A protein surface that mixes carboxylates with aromatic rings sets a binder a double problem: it must cover the rings while replacing the hydrogen bonds to water that any buried charge gives up. The target here, an Imm6 family immunity protein from Bacillus haynesii (possibly a single domain of it), presented such a surface to a nanobody. All structures and effects below were computed, by comparing predicted complexes, and none was measured.

Target sequence: MDNIFLDNLKDEVKVGFVLTVAERVFSVISKDDERYPEGREALNKSWLWVESYAVTGDDLYELIDDNADFTGISEFAEEEEDLNIARLWSLLVDAVAYTSWEAYKKRKSKIFTTSVRGY

Starting nanobody, numbered sequentially rather than by an antibody scheme: QVQLVESGGGLVQPRGSLRLSCAASGFTISGLIMSWYRQAPGKEREMVSTITSSGSIINYSDSVKGRFTISRDNAKNTVYLHMNSLKPEDTAVYYCNAFYKGESPWGQGTQVTVSS

Modelled complex:
Amino acid sequence: MDNIFLDNLKDEVKVGFVLTVAERVFSVISKDDERYPEGREALNKSWLWVESYAVTGDDLYELIDDNADFTGISEFAEEEEDLNIARLWSLLVDAVAYTSWEAYKKRKSKIFTTSVRGY
Amino acid sequence: QVQLVESGGGLVQPRGSLRLSCAASGFTISGLIMSWYRQAPGKEREMVSTITSSGSIINYSDSVKGRFTISRDNAKNTVYLHMNSLKPEDTAVYYCNAFYKGESPWGQGTQVTVSS
Repeated sequence: MDNIFLDNLKDEVKVGFVLTVAERVFSVISKDDERYPEGREALNKSWLWVESYAVTGDDLYELIDDNADFTGISEFAEEEEDLNIARLWSLLVDAVAYTSWEAYKKRKSKIFTTSVRGY
Repeated sequence: QVQLVESGGGLVQPRGSLRLSCAASGFTISGLIMSWYRQAPGKEREMVSTITSSGSIINYSDSVKGRFTISRDNAKNTVYLHMNSLKPEDTAVYYCNAFYKGESPWGQGTQVTVSS
């Protein structure tokens, strides 16, 4: 019990640090940017996992649409022509993806459903 | 078809170096967390390193930290593991894997043998 709790807290601390950095990165994105609400939602749901496990790894995964489809915030990083802004979105994607990965690992629900994204 | 192919393993002397490659086909690794795992004879498969899509978050197991470097080239659809200061305990079959919503295949792996 105690060892499992300490391991969980350790992983959540790592994610908390990652999300804190992601919040600073996201603060550079204008609130007037049409994409801002999706970025805000992705971070808010990532924090919900850290704070209470109220979302699943699958819920987070869907926010970045990671079937190599690059819809959602992943699409924002790919489509942005300003390399500095594209990097900000890429860092956000990394943070949310990392949270999703940790959520899968923590719950032992690494469900690997075949979904191949070909060209 | 979705495939991951590891290469670059071989026989190497202690303190030697190797560079492993993992080429993906049938899907794009951009947007995905990529990982290296290894399995020594009689042991469970263990995570060695992970890297996020842009490379901003990288993890290493304690046993390889400071000696191994993971990297990726999304344009070439390839992930690398540069292994320095190799030790006999690094002897294992090395696999890459993608964190993927669907079932991600495991490759056949590449054997790394560090002789003493």

In the starting model, the nanobody's CDR2 residues Thr52, Ser53, Ser54 and Ser56 hydrogen-bonded to the target's Asp94. The nanobody's Ile33, Thr50, Ile57 and Phe99 lay against a largely aromatic helical face that included Tyr98 and Trp101. Each mutant carried one swap and was compared with the parent, the best design up to that point. The swapped residue was always the nanobody's, and its partners were the target's.

## S104F in CDR3

S104F left predicted binding essentially unchanged. Ser104 had only grazed the target's Phe112, whereas the new phenylalanine rested against Tyr104 in a shifted pose. Pairing two rings can be favorable, but here it brought no net gain, and the swap was not kept.

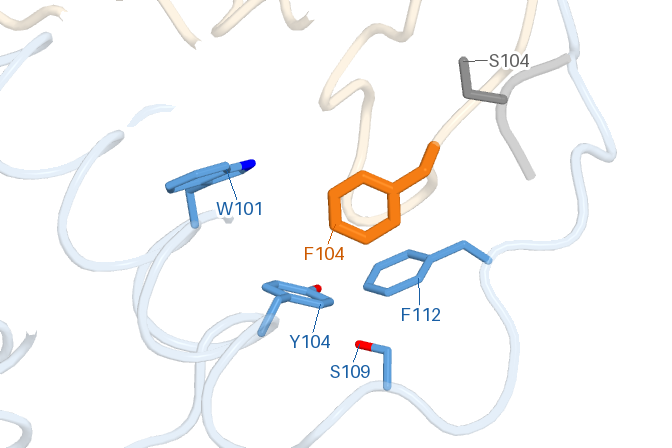
S104F near the target's Tyr104 and Phe112, with the old side chain in gray, the new one in orange and target residues in blue. These views use one predicted model apiece and draw its polar contacts as dashes; the discussion ignores those that don't recur across predictions.

## S30L in CDR1

With S30L, predicted affinity stayed about level. Leucine turned the serine's faint touch on the target's Phe70 into proper packing, and the pose moved. A nonpolar side chain suits a phenyl ring, yet the added contact did not improve the whole, so Ser30 stayed.

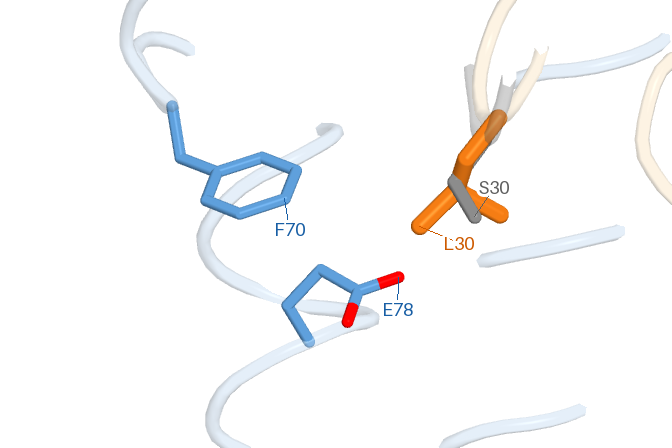
S30L beside the target's Phe70 and Glu78.

## E103D in CDR3

E103D made no appreciable difference to the modelled interaction. Although the pose shifted, neither glutamate nor the shorter aspartate had a stable partner on the target, which probably explains the indifference. The starting design remained the parent.

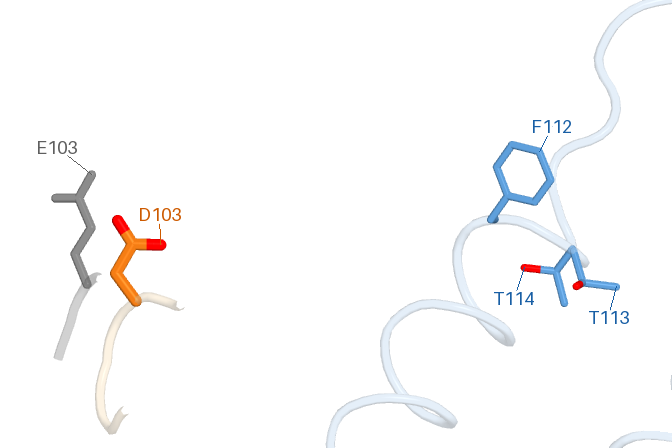
E103D with the target's Phe112, Thr113 and Thr114.

## S56K in CDR2

Predicted affinity was much lower with S56K. Ser56 had bonded to the target's Asp94 through both backbone and hydroxyl, while the mutant could not be placed reliably. Lysine complements aspartate in charge, but its amine sits on a long chain and probably could not replace a hydroxyl held close to the backbone.

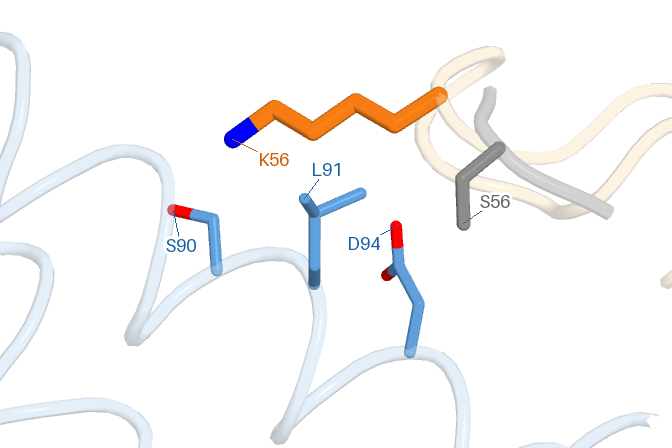
S56K near the target's Ser90, Leu91 and Asp94.

## G31R in CDR1

G31R improved predicted binding. Gly31 had made no lasting contact, and the arginine just reached the target's Glu78. The pose also adjusted, so that the nanobody's Thr52 leaned on Tyr98 and its Ser53 added a side-chain hydrogen bond to Asp94. A positive charge suits this acidic patch, but the direct contact was so light that the gain may have come partly from the better seating of CDR2. This mutant became the parent.

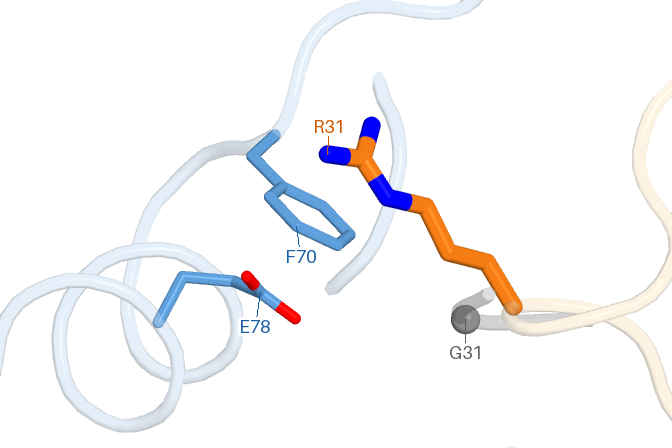
G31R beside the target's Phe70 and Glu78.

## S53Y in CDR2

The modelled interaction became weaker with S53Y. Tyrosine kept the backbone hydrogen bond to the target's Asp94 and packed against Val93, but the serine's side-chain bond was gone. The new nonpolar contact apparently did not repay that loss, and the parent kept Ser53.

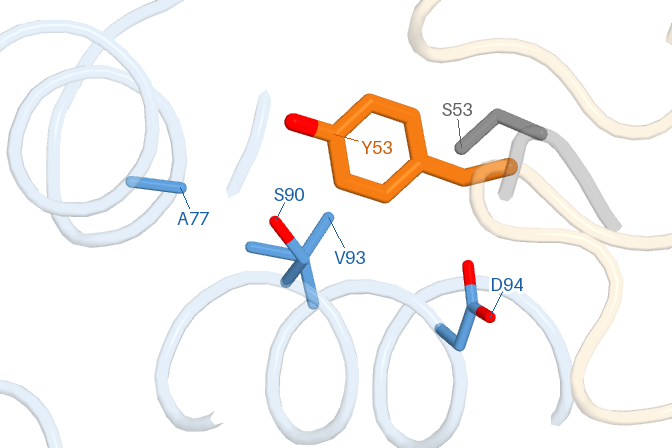
S53Y with the target's Ser90, Val93 and Asp94.

## T50R in CDR2

T50R was expected to hurt binding. Thr50 had touched only the target's Trp101, whereas arginine also packed against Tyr98 and formed a salt bridge with Glu102. Elsewhere, the nanobody's Thr52 lost contact with Tyr98, and its Lys101 lost a backbone hydrogen bond to Tyr61. Making room for a long side chain may have disturbed the surrounding fit by more than the salt bridge was worth.

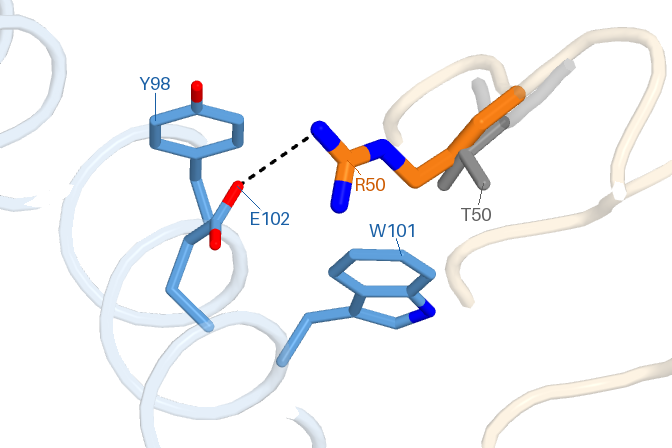
T50R against the target's Tyr98, Trp101 and Glu102.

## S54G in CDR2

Predicted binding was reduced by S54G. Glycine preserved the backbone hydrogen bond to the target's Asp94 but had no hydroxyl to supply the second one, and the nanobody's Thr52 slipped off Tyr98. Smallness alone therefore seemed insufficient at this position, where the hydroxyl probably mattered too.

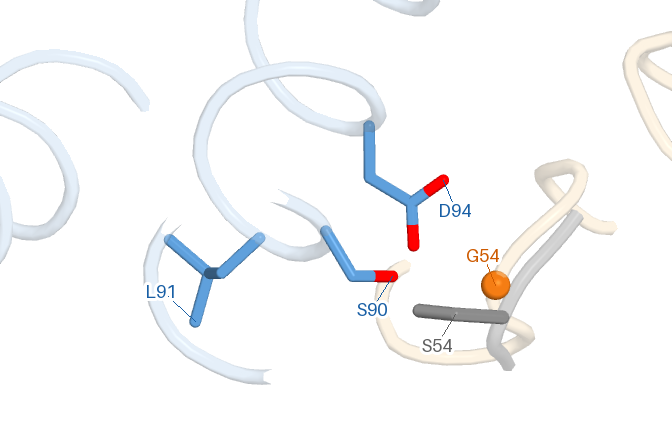
S54G near the target's Ser90, Leu91 and Asp94.

## S54D in CDR2

S54D lowered predicted affinity sharply. No dependable complex emerged, so the explanation rests on chemistry. Like glycine, aspartate removed a hydrogen-bond donor for the target's Asp94, and it also brought a second negative charge to the spot. Repulsion would account for the larger penalty.

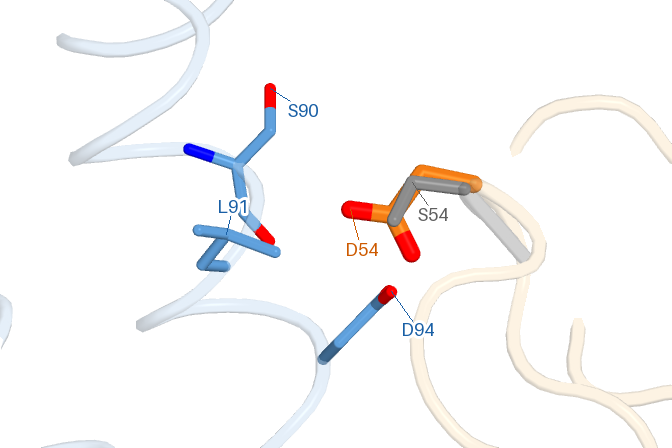
S54D laid onto the parent's pose, near the target's Ser90, Leu91 and Asp94.

## T52I in CDR2

With T52I, the modelled interaction was far weaker. Thr52 had hydrogen-bonded to the target's Asp94 while packing against it and Tyr98, and the mutant had no well-defined binding mode. Isoleucine keeps threonine's branched shape but puts an ethyl group in place of the hydroxyl, which probably left the carboxylate crowded and short of a partner.

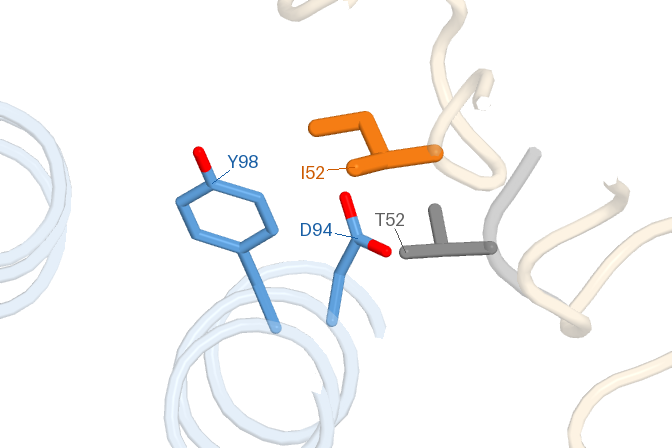
T52I beside the target's Asp94 and Tyr98.

## K101Y in CDR3

Predicted affinity was lower for K101Y. Tyrosine retained the lysine's packing and backbone hydrogen bond with the target's Tyr61, and added both packing and a hydrogen bond with Glu62. However, the pose shifted and the nanobody's Thr52 left Tyr98. The swap also removed a positive charge near the target's Asp58 and Glu62, which may have outweighed the new contacts.

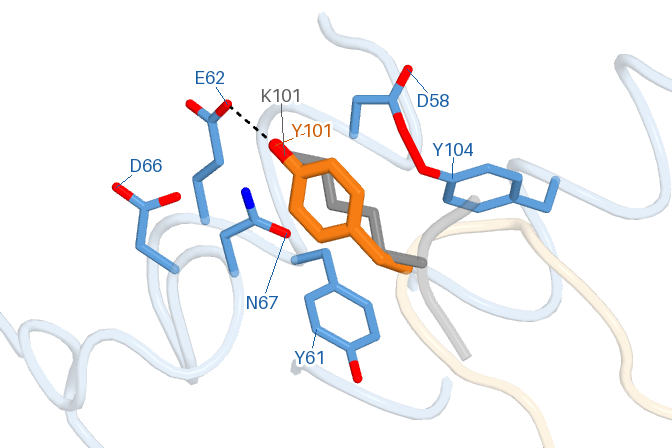
K101Y with the target's Asp58, Tyr61 and Glu62.

## K101N in CDR3

K101N reduced predicted binding. Asparagine made the same kinds of contact with the target's Tyr61 as lysine, in a shifted pose, so the contacts did not explain the drop. Both replacements here were neutral, which hinted at longer-range attraction between lysine and the nearby acids. Lys101 was retained.

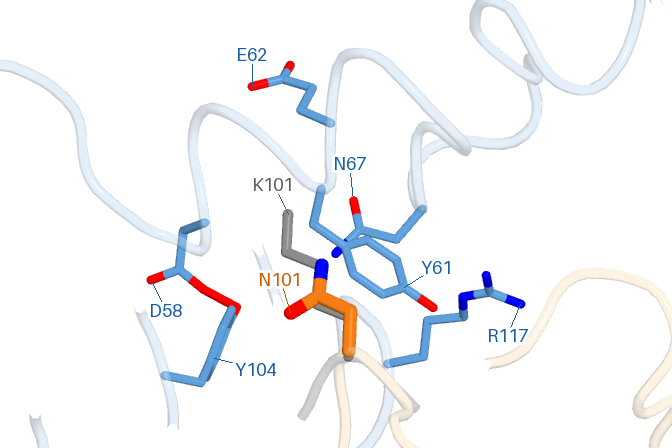
K101N near the target's Asp58, Tyr61 and Glu62.

## S53R in CDR2

S53R weakened the modelled interaction. Arginine formed no salt bridge despite the acids around it, and simply lay against the target's Val93. Both of the serine's hydrogen bonds to Asp94 disappeared, as did the packing of the nanobody's Thr52 on Tyr98. As with tyrosine, a large side chain seemed a poor substitute for a short, well-placed hydroxyl.

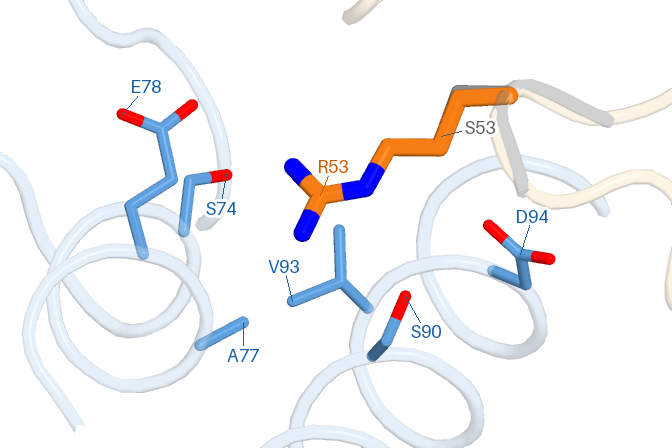
S53R among the target's Glu78, Ser90, Val93 and Asp94.

## T50P in CDR2

T50P was expected to hurt binding severely. Proline still touched the target's Trp101, as threonine had, but the nanobody adopted a different pose. Proline restricts the backbone and lacks an amide hydrogen, so it may have distorted the strand leading into CDR2. Together with the arginine result, this suggested a position that needed a compact residue compatible with a strand.

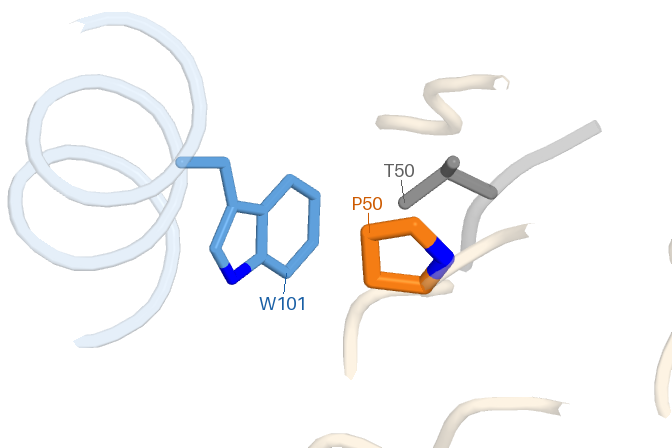
T50P against the target's Trp101.

## F99Q in CDR3

Predicted binding fell steeply with F99Q. Phe99 had nestled among the target's Tyr61, Ser100, Trp101 and Tyr104, and the mutant's placement was uncertain. A flexible, polar amide was probably a poor replacement for a flat nonpolar ring in these aromatic surroundings.

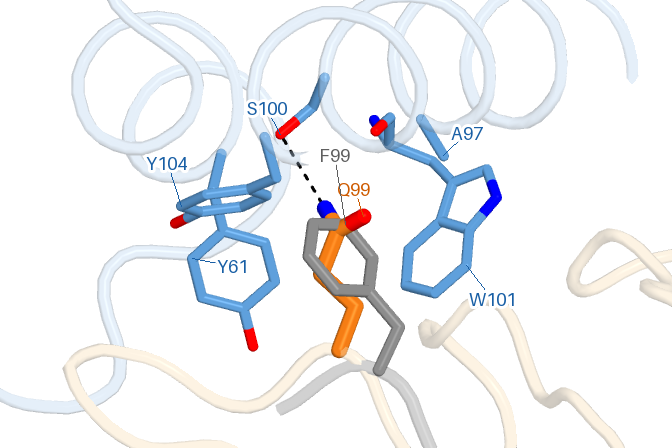
F99Q among the target's Tyr61, Ser100, Trp101 and Tyr104.

## F99L in CDR3

F99L made the modelled interaction much weaker, leaving no trustworthy pose. Leucine is nonpolar, so hydrophobic character alone did not appear to be enough. The target's Tyr61, Trp101 and Tyr104 seemed to call for the size and flat face of phenylalanine.

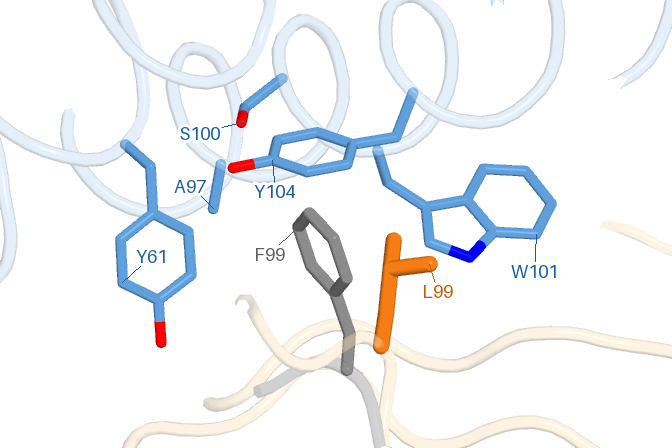
F99L laid onto the parent's pose, with the target's Tyr61, Trp101 and Tyr104.

## F99D in CDR3

For F99D, predicted affinity was far lower. The model again settled on no convincing complex. Aspartate gave up the ring, as the other replacements had, and would also have been costly to strip of water among the target's aromatic side chains. Phe99 stayed in the parent.

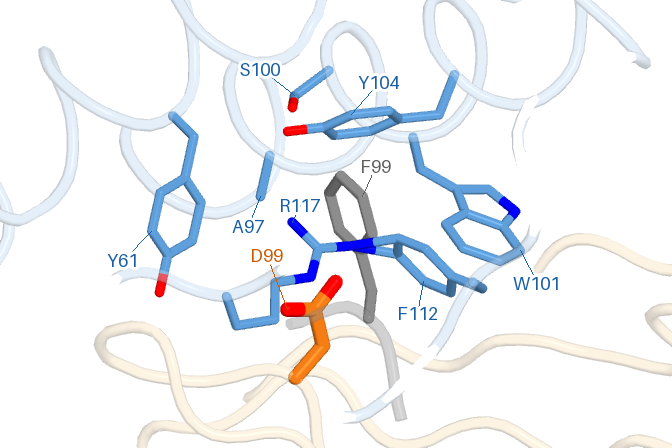
F99D near the target's Tyr61, Trp101 and Tyr104.

## I33L in CDR1

The modelled interaction grew stronger with I33L. Ile33 had packed against the target's Ala97 and Trp101, whereas leucine kept Trp101 and exchanged Ala97 for Tyr98. Moving the branch one carbon outward may have let the same nonpolar volume fit both rings better. The nanobody's Thr52 lost its contact with Tyr98 here too, so that loss alone was unlikely to explain the earlier setbacks. The swap was kept.

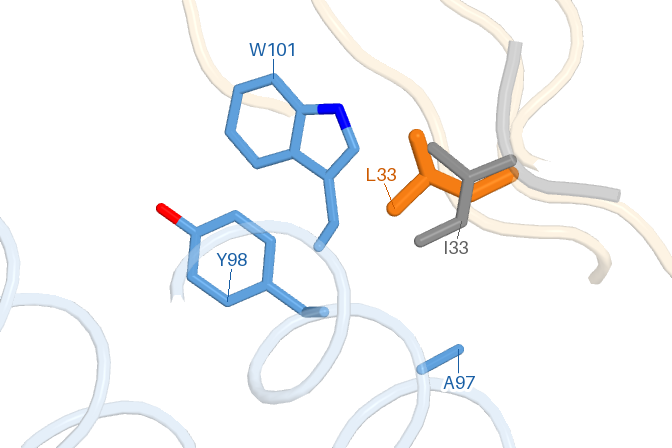
I33L with the target's Ala97, Tyr98 and Trp101.

## The resulting design

The best design was G31R+I33L, whose predicted binding was greatly improved over the start.

Final nanobody: QVQLVESGGGLVQPRGSLRLSCAASGFTISRLLMSWYRQAPGKEREMVSTITSSGSIINYSDSVKGRFTISRDNAKNTVYLHMNSLKPEDTAVYYCNAFYKGESPWGQGTQVTVSS

In its confidently modelled interface, Arg31 formed salt bridges with the target's Glu75 and Glu78, and the framework residue Met47 joined the packing on Trp101. CDR2 also engaged the target's N-terminal loop, with Ser56 making a backbone-to-backbone hydrogen bond to Ile4, and Ile58 bonding likewise to Ile4 and Leu6. No mutant tested this backbone pairing separately.

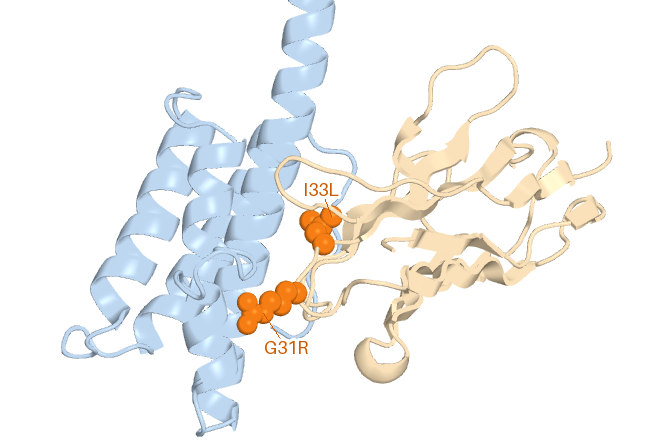
The final complex, with the target in pale blue, the nanobody in pale orange and the side chains of G31R+I33L as orange spheres.

## What this target wants from a binder

The predictions favored short hydroxyl side chains at the nanobody's Thr52, Ser53, Ser54 and Ser56, surrounding the target's Asp94. On the aromatic face, they favored phenylalanine at nanobody position 99, leucine at 33 and a compact threonine at 50. Positive charge was preferred at positions 31 and 101, near the target's acidic residues.

They argued against bulk, charge or a missing hydroxyl in the cluster around Asp94, against arginine or proline at position 50, and against giving up the ring of Phe99. The swaps tried at positions 30, 103 and 104 offered little. Added contacts, even a salt bridge, were no guarantee of higher predicted affinity, and the favored swaps were those that left the hydroxyl cluster and the aromatic core intact.